Side-chain preferences of a minibinder against a DUF3783 protein

Our target was a DUF3783 domain-containing protein from Oscillospiraceae. The site took in an exposed strand, the helix beside it and the neighboring loops. Every structure and binding effect here came from computation, and none was measured.

The target sequence was: MFMSRKLLLFGFEELPTILAAAAAAGPFGAEVVPVARQDYNKPLAVLAGLDDDPGTVLPFNGGPLGGRMVVLCGLEDQVDRLLPALSQAGIGRDCLKAVLTPHNRTWTAVKLYQELLREHQAMNGR

The starting design, a 72-residue minibinder, was: GPNRVGLKVVVDVPEGDEELRRAYEEVRRAAEEFPPVFRVRLPVDSPDRRREILEFLEEFARQLLEERRRRQ

Here is the predicted structure of the unmutated complex.
Amino acid sequence: MFMSRKLLLFGFEELPTILAAAAAAGPFGAEVVPVARQDYNKPLAVLAGLDDDPGTVLPFNGGPLGGRMVVLCGLEDQVDRLLPALSQAGIGRDCLKAVLTPHNRTWTAVKLYQELLREHQAMNGR
Amino acid sequence: GPNRVGLKVVVDVPEGDEELRRAYEEVRRAAEEFPPVFRVRLPVDSPDRRREILEFLEEFARQLLEERRRRQ
């Protein structure tokens, strides 16, 4: 797999938390990429740098997601080690987490967040 | 914290923002002798974020120069 390793951050309002994520992800060779709200309507693959941005999508002008989300790109076989490191950096269970997959690569951040929230609610409802 | 010298920051400085550009270049210069360990991209996507990044870059440059002095 030739995909570069990235951790996409959504809804991170505080610079110290972004920097803590970068320190946690560094041992895994991952670049931390905070995603601006205006880009929440772009495909995840574009945000991860796997596809070119054609520049034809108007800036997203909707509201915030409602919480934090991270998307692991190129880190699928490192999840068991990376998630505890993120938790120790203050990015724990209140942050929704996903891996970039062939299935979700064309989804937007808004769509992914809603799907993860639905899954989270189903698990807590048990 | 003690591992910040390994942080490599990428800032896409807006065209014409000389103040932010100078702060960014000072960090890049101060960091030249430290091996990169982890990377972060900081988008300048609002005035508030710009202020946070500028303050961070100014403080980080001081920390890097202090650490360089300690290692000499």

The binder's second strand lay along the target's strand, with binder R39 and R41 making backbone hydrogen bonds to target V32. Binder F38, V40 and L42 covered the target's helix around A23, A22 and L15. From the binder's second helix, R49 reached the target loop at F12 and E13, while E52 and F56 rested on target L15. Each variant was compared with the working design, meaning the best one up to that point.

We began with V37Y, for which the prediction was no real change from the working design. In a binder loop, valine had only grazed target G26, whereas tyrosine reached target P27. That peripheral contact apparently added little, and the valine stayed.

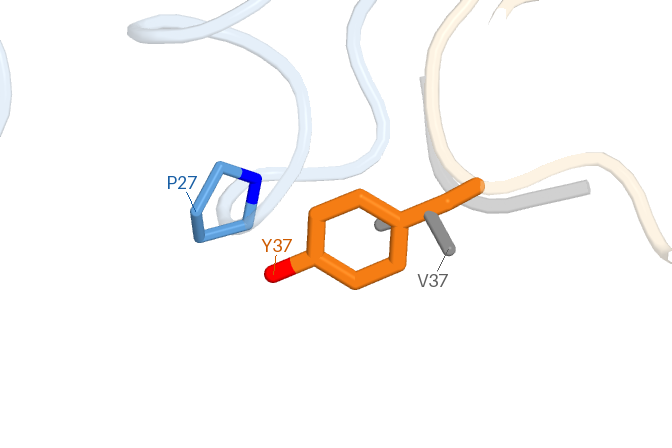
Binder edit V37Y near target P27, with the old side chain in gray, the new one in orange and the target in blue. Dashes in these pictures mark polar contacts in a single prediction; some don't hold up in repeat predictions, and the text doesn't count them.

Swapped into the working design, L42W+P43R severely impaired predicted binding. Binder L42 had rested against target L15, and P43, in the following loop, against target P34. The variant found no reliable placement. Tryptophan may have crowded the helix, or losing proline may have loosened the loop, but the two effects could not be separated.

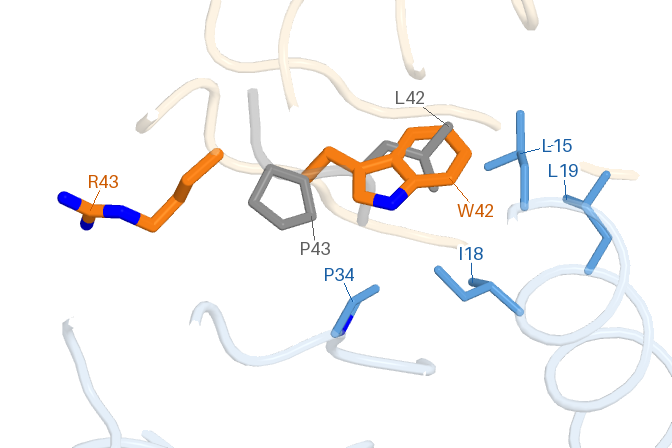
Binder edits L42W+P43R with target L15, I18, L19 and P34.

According to the model, V37E+P43V likely weakened binding a great deal. It put an acid at the position near target G26 and removed the proline from target P34, and no dependable complex emerged. Replacing P43 was common to both setbacks, which cast suspicion on that step without isolating it.

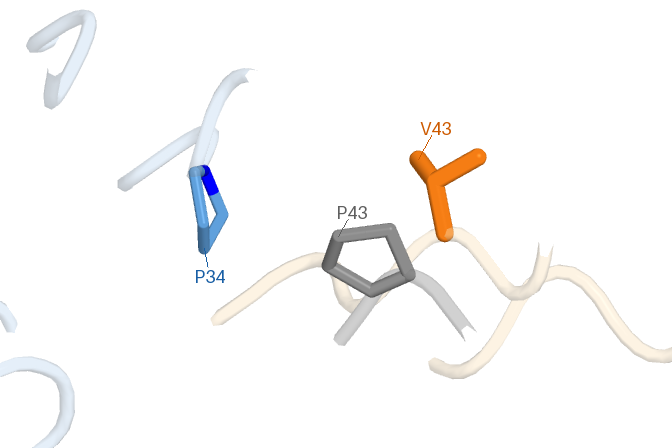
The binder's P43V edit beside target P34.

If tested, R49D was expected to come out far behind the working design. Arginine had donated hydrogen bonds to the backbone of target F12 and E13; with aspartate, the binder's position became uncertain. Aspartate could not donate those bonds, and its charge was probably unwelcome beside target E13 and E14.

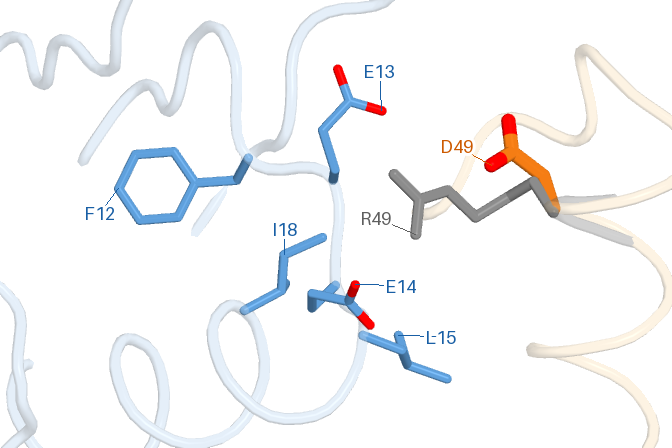
R49D, laid onto the earlier design's pose, with target F12, E13, E14, L15 and I18.

For R49Y, at the same position, the computed verdict was a regression. The loss was smaller than with aspartate, although the new contacts again could not be trusted. Tyrosine avoided the negative charge, but its rigid ring may have fitted poorly where arginine had threaded toward the target loop.

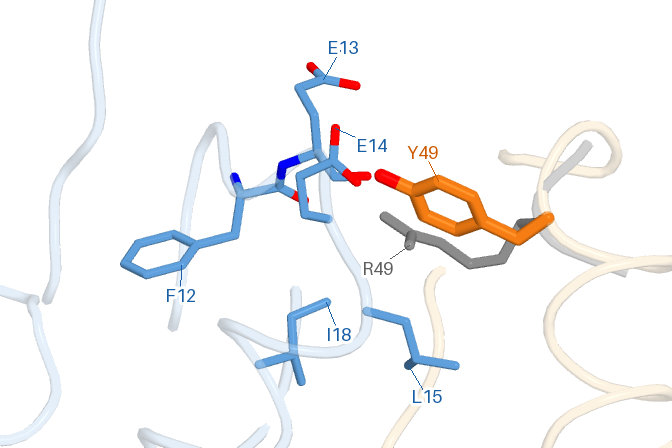
R49Y, overlaid on the earlier pose, among target F12, E13, E14, L15 and I18.

Introducing F38W+E52Q boosted predicted binding. Binder F38 had touched target A22 and A23, and tryptophan here rested on A23. Binder Q52 kept the contact with target L15 and added hydrogen bonds to the backbone of E13 and L15. An amide, able to donate as well as accept, plausibly suited this acidic loop better than glutamate, though neither edit was tried alone. Both were carried forward.

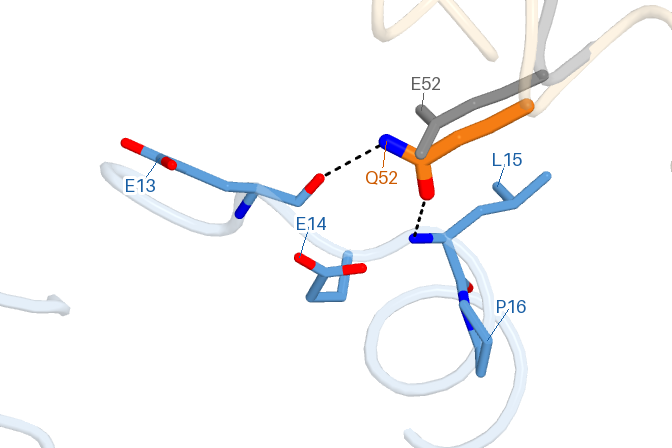
The binder's E52Q edit with target E13, E14, L15 and P16.

The model suggested that D45N likely diminished binding. Aspartate and asparagine in this binder loop both lay against target A36. Elsewhere, binder V40 regained contact with target A22, while binder Q52 lost its hydrogen bond to target E13. That loss may have mattered, as may removing a negative charge near target R37.

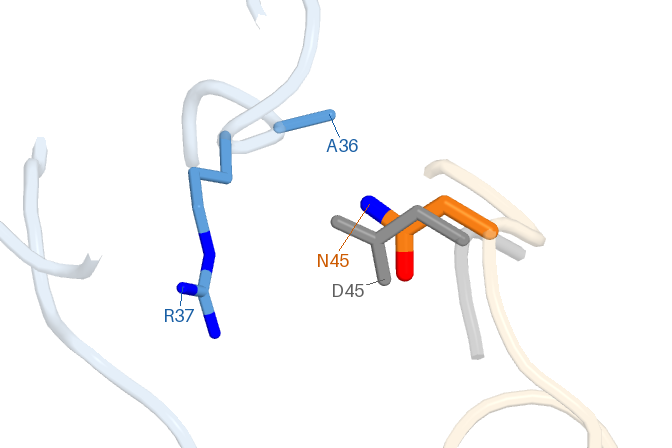
Binder edit D45N beside target A36 and R37.

In a test, L7M+L42P was predicted to trail the working design by a wide margin. Binder L7, on the first strand, had brushed target L19, and L42 had covered target L15. Afterward the model could not settle on a complex. Proline was the natural suspect, since it tends to disrupt strands, but methionine may have contributed.

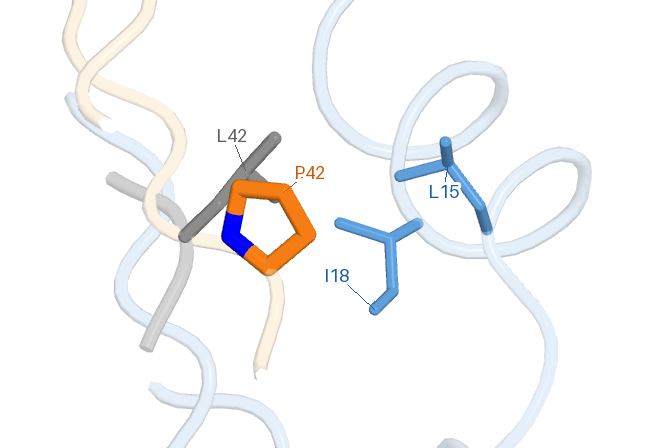
The binder's L42P edit with target L15 and I18.

Next came R39L, a predicted step backward. Leucine preserved both the backbone pairing with target V32 and the contact with target E31, and binder V40 picked up target A22. A positive side chain probably suited the acidic E31 better, although the salt bridge they formed in the starting design was already absent from the working design.

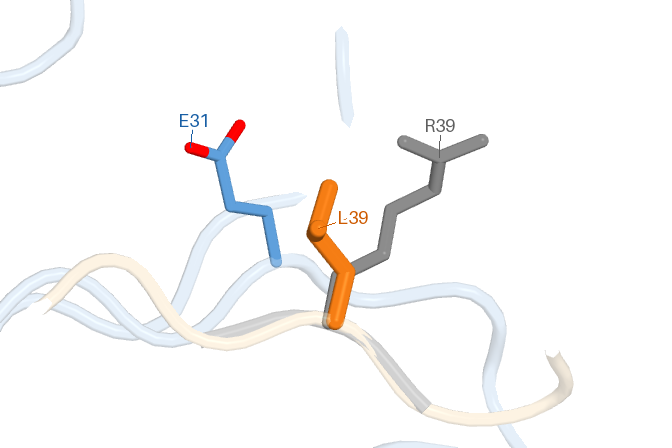
Binder edit R39L next to target E31.

Placed in the working design, L7I impaired modelled binding. Both side chains only skimmed target L19, and binder W38 gained a contact with target P27. The contacts did not explain the loss.

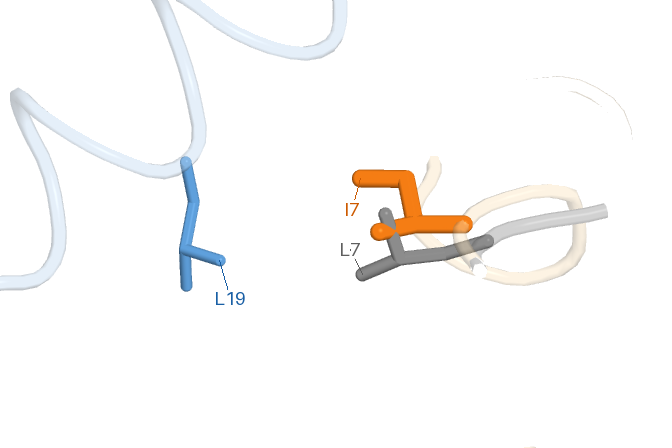
Binder edit L7I near target L19.

By the model's account, L7Y+D45E likely reduced binding. Tyrosine made fuller contact with target L19 than leucine had, while glutamate stayed against target A36, as aspartate had. Nothing there accounted for the decline, and either larger side chain could have been responsible.

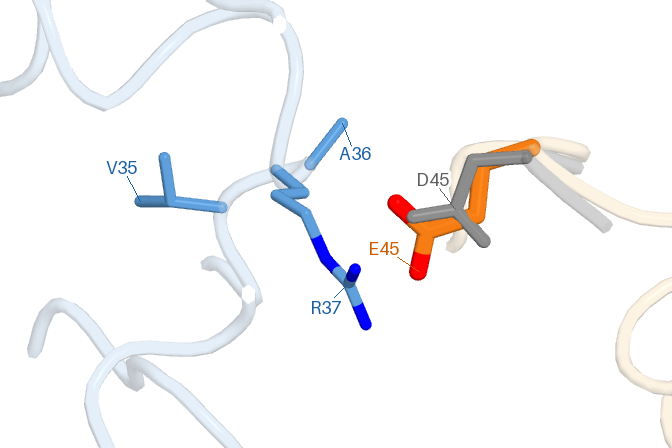
The binder's D45E edit with target V35, A36 and R37.

Put to a test, R49M was expected to finish ahead of the working design. The binder gave up arginine's remaining hydrogen bond, to the backbone of target F12, and methionine lay against target E13 instead. Taken with aspartate and tyrosine, this suggested that the position favored a long, flexible chain without negative charge, and that the hydrogen bond was dispensable. M49 joined the working design.

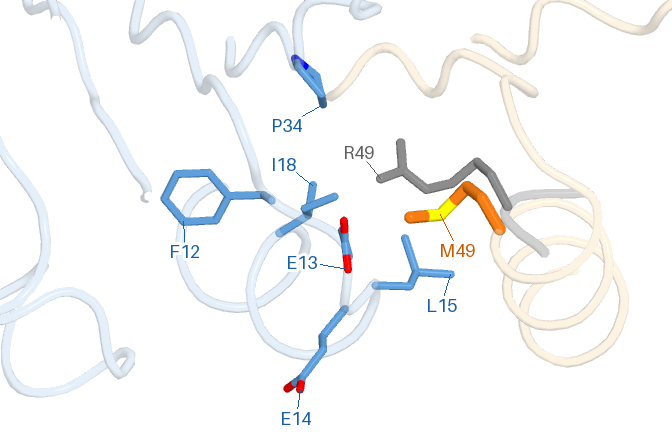
Binder edit R49M among target F12, E13, E14, L15, I18 and P34.

With D48Y, the calculation showed essentially no change. On the binder's second helix, aspartate had scarcely reached target E13, whereas tyrosine leaned on target E14 and hydrogen-bonded to it. Such a bond may have done little more than replace one to water, and the edit was not kept.

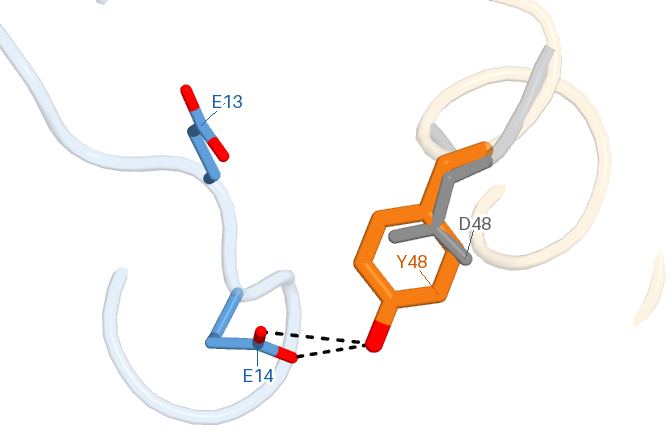
Binder edit D48Y with target E13 and E14.

Bringing in R41K+Q52F sharply lowered predicted binding. Binder R41 had paired with target V32 through its backbone, which lysine could in principle also do. Phenylalanine, however, could not reproduce the hydrogen bonds from binder Q52 to target E13 and L15. That seemed the likelier cause, but the variant gave no trustworthy structure to check.

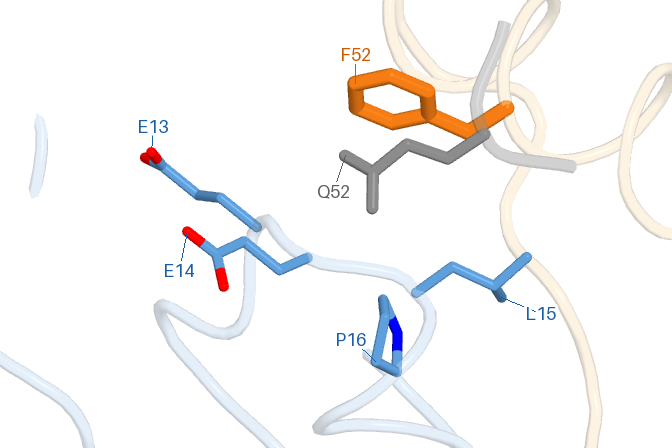
The binder's Q52F edit with target E13, E14, L15 and P16.

From what the model said, Q52Y alone likely cut binding drastically. Glutamine's grip on the backbone of target E13 and L15 gave way to an ill-defined complex. This single edit pointed directly at position 52, where a bulky ring, even one bearing a hydroxyl, apparently could not stand in for the amide.

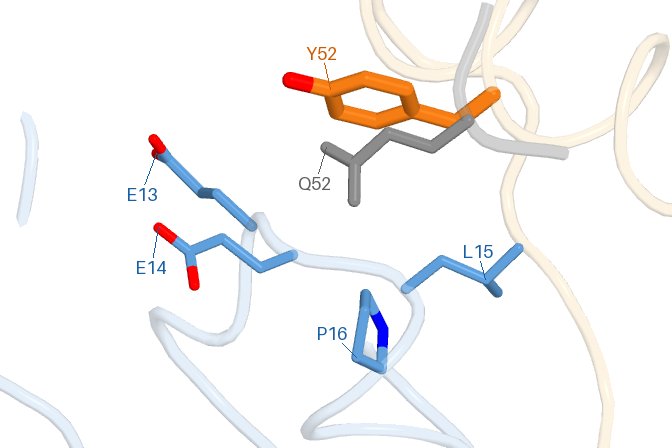
Binder edit Q52Y beside target E13, E14, L15 and P16.

If tested, W38A was expected to come out far ahead of the working design. Tryptophan had by then been pressing on target A22, A23 and G26, and alanine only just reached them. Why would less contact help? Possibly the large ring had held the binder's strand away from this flat face of the helix, and a methyl group let the partners sit more comfortably. A38 was carried forward.

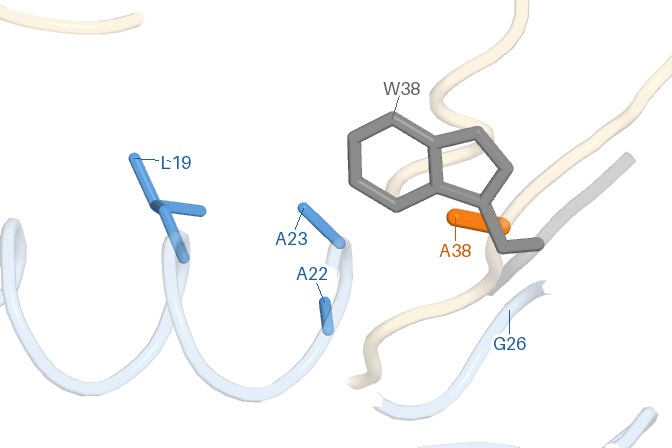
Binder edit W38A facing target L19, A22, A23 and G26.

For L7M+Q52Y, the forecast was a regression from this new working design. Methionine settled against target A22 and A23, where leucine had only brushed L19 and A22, and binder R41 gained a salt bridge with target E31. Tyrosine still touched target L15 but lacked glutamine's backbone hydrogen bonds. Given the earlier Q52Y result, that loss probably outweighed the gains.

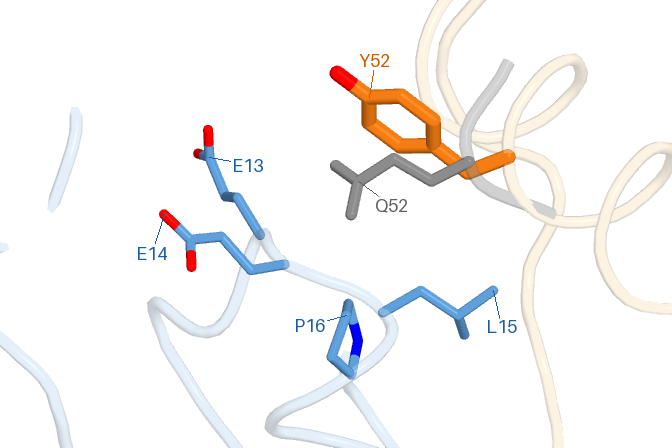
The Q52Y edit of L7M+Q52Y, with target E13, E14, L15 and P16.

Swapping in D48S left predicted binding about where it was. Aspartate's faint contact with target E13 disappeared, and serine found no lasting partner. With tyrosine also neutral, binder position 48 seemed to matter little, and D48 stayed.

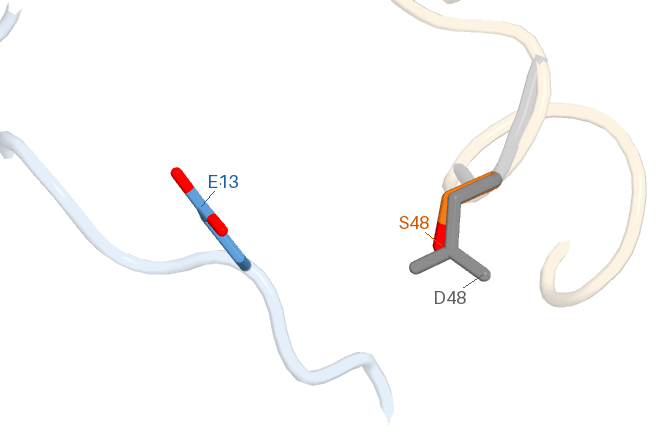
Binder edit D48S near target E13.

The model indicated that V40I+P43Y likely weakened binding. Isoleucine kept valine's contacts with target A22 and V32 and added I18 and L19. Tyrosine spread from target P34 to V35 and A36, hydrogen-bonding to the backbone of the latter two, while binder D45 lost touch with A36. The extra bulk may have strained an already close fit, though neither edit could be singled out.

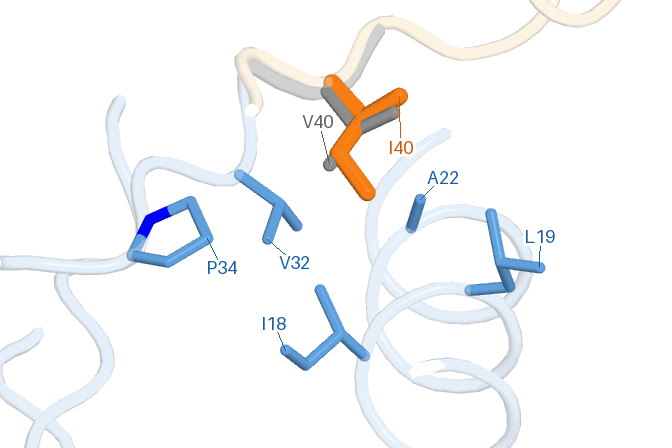
The binder's V40I edit among target I18, L19, A22, V32 and P34.

The best design overall therefore carried F38A+R49M+E52Q relative to the start. It was predicted to bind far better, and its interface was modelled with confidence.

Its sequence was: GPNRVGLKVVVDVPEGDEELRRAYEEVRRAAEEFPPVARVRLPVDSPDMRRQILEFLEEFARQLLEERRRRQ

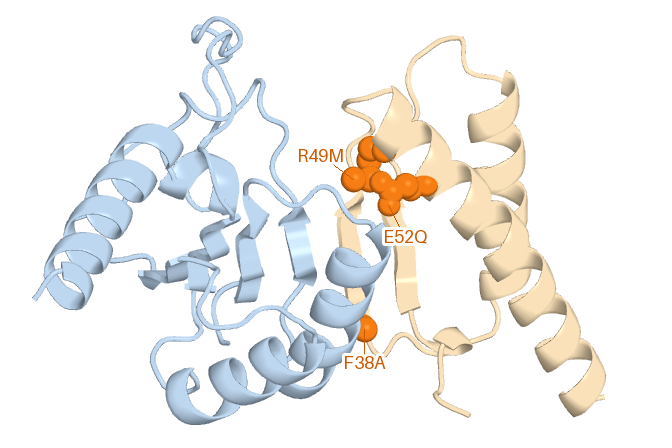
The final complex, with the target in pale blue, the binder in pale orange and the side chains changed by F38A+R49M+E52Q as orange spheres.

So what did this target want? The predictions favored a binder strand paired with target V32 through the backbone of R39 and R41, with arginine preferred over leucine beside target E31. Around it, hydrophobic binder residues V40, L42 and F56 covered target L15, L19, A22 and V32, while binder P43 and D45 met target P34 and A36. At the target's acidic loop, the favored binder residues were glutamine at 52, to bond with the backbone, and flexible, neutral methionine at 49. At 38, a small alanine was much preferred to tryptophan.

The predictions argued against aromatic rings at binder positions 49 and 52, aspartate at 49, asparagine at 45 and isoleucine at 7. Every variant that replaced L42 or P43 also lost ground, though always with a second edit present. Extra contacts from positions 37 and 48 brought no predicted benefit, so the fit and chemistry of a side chain seemed to count for more than how much of the target it touched.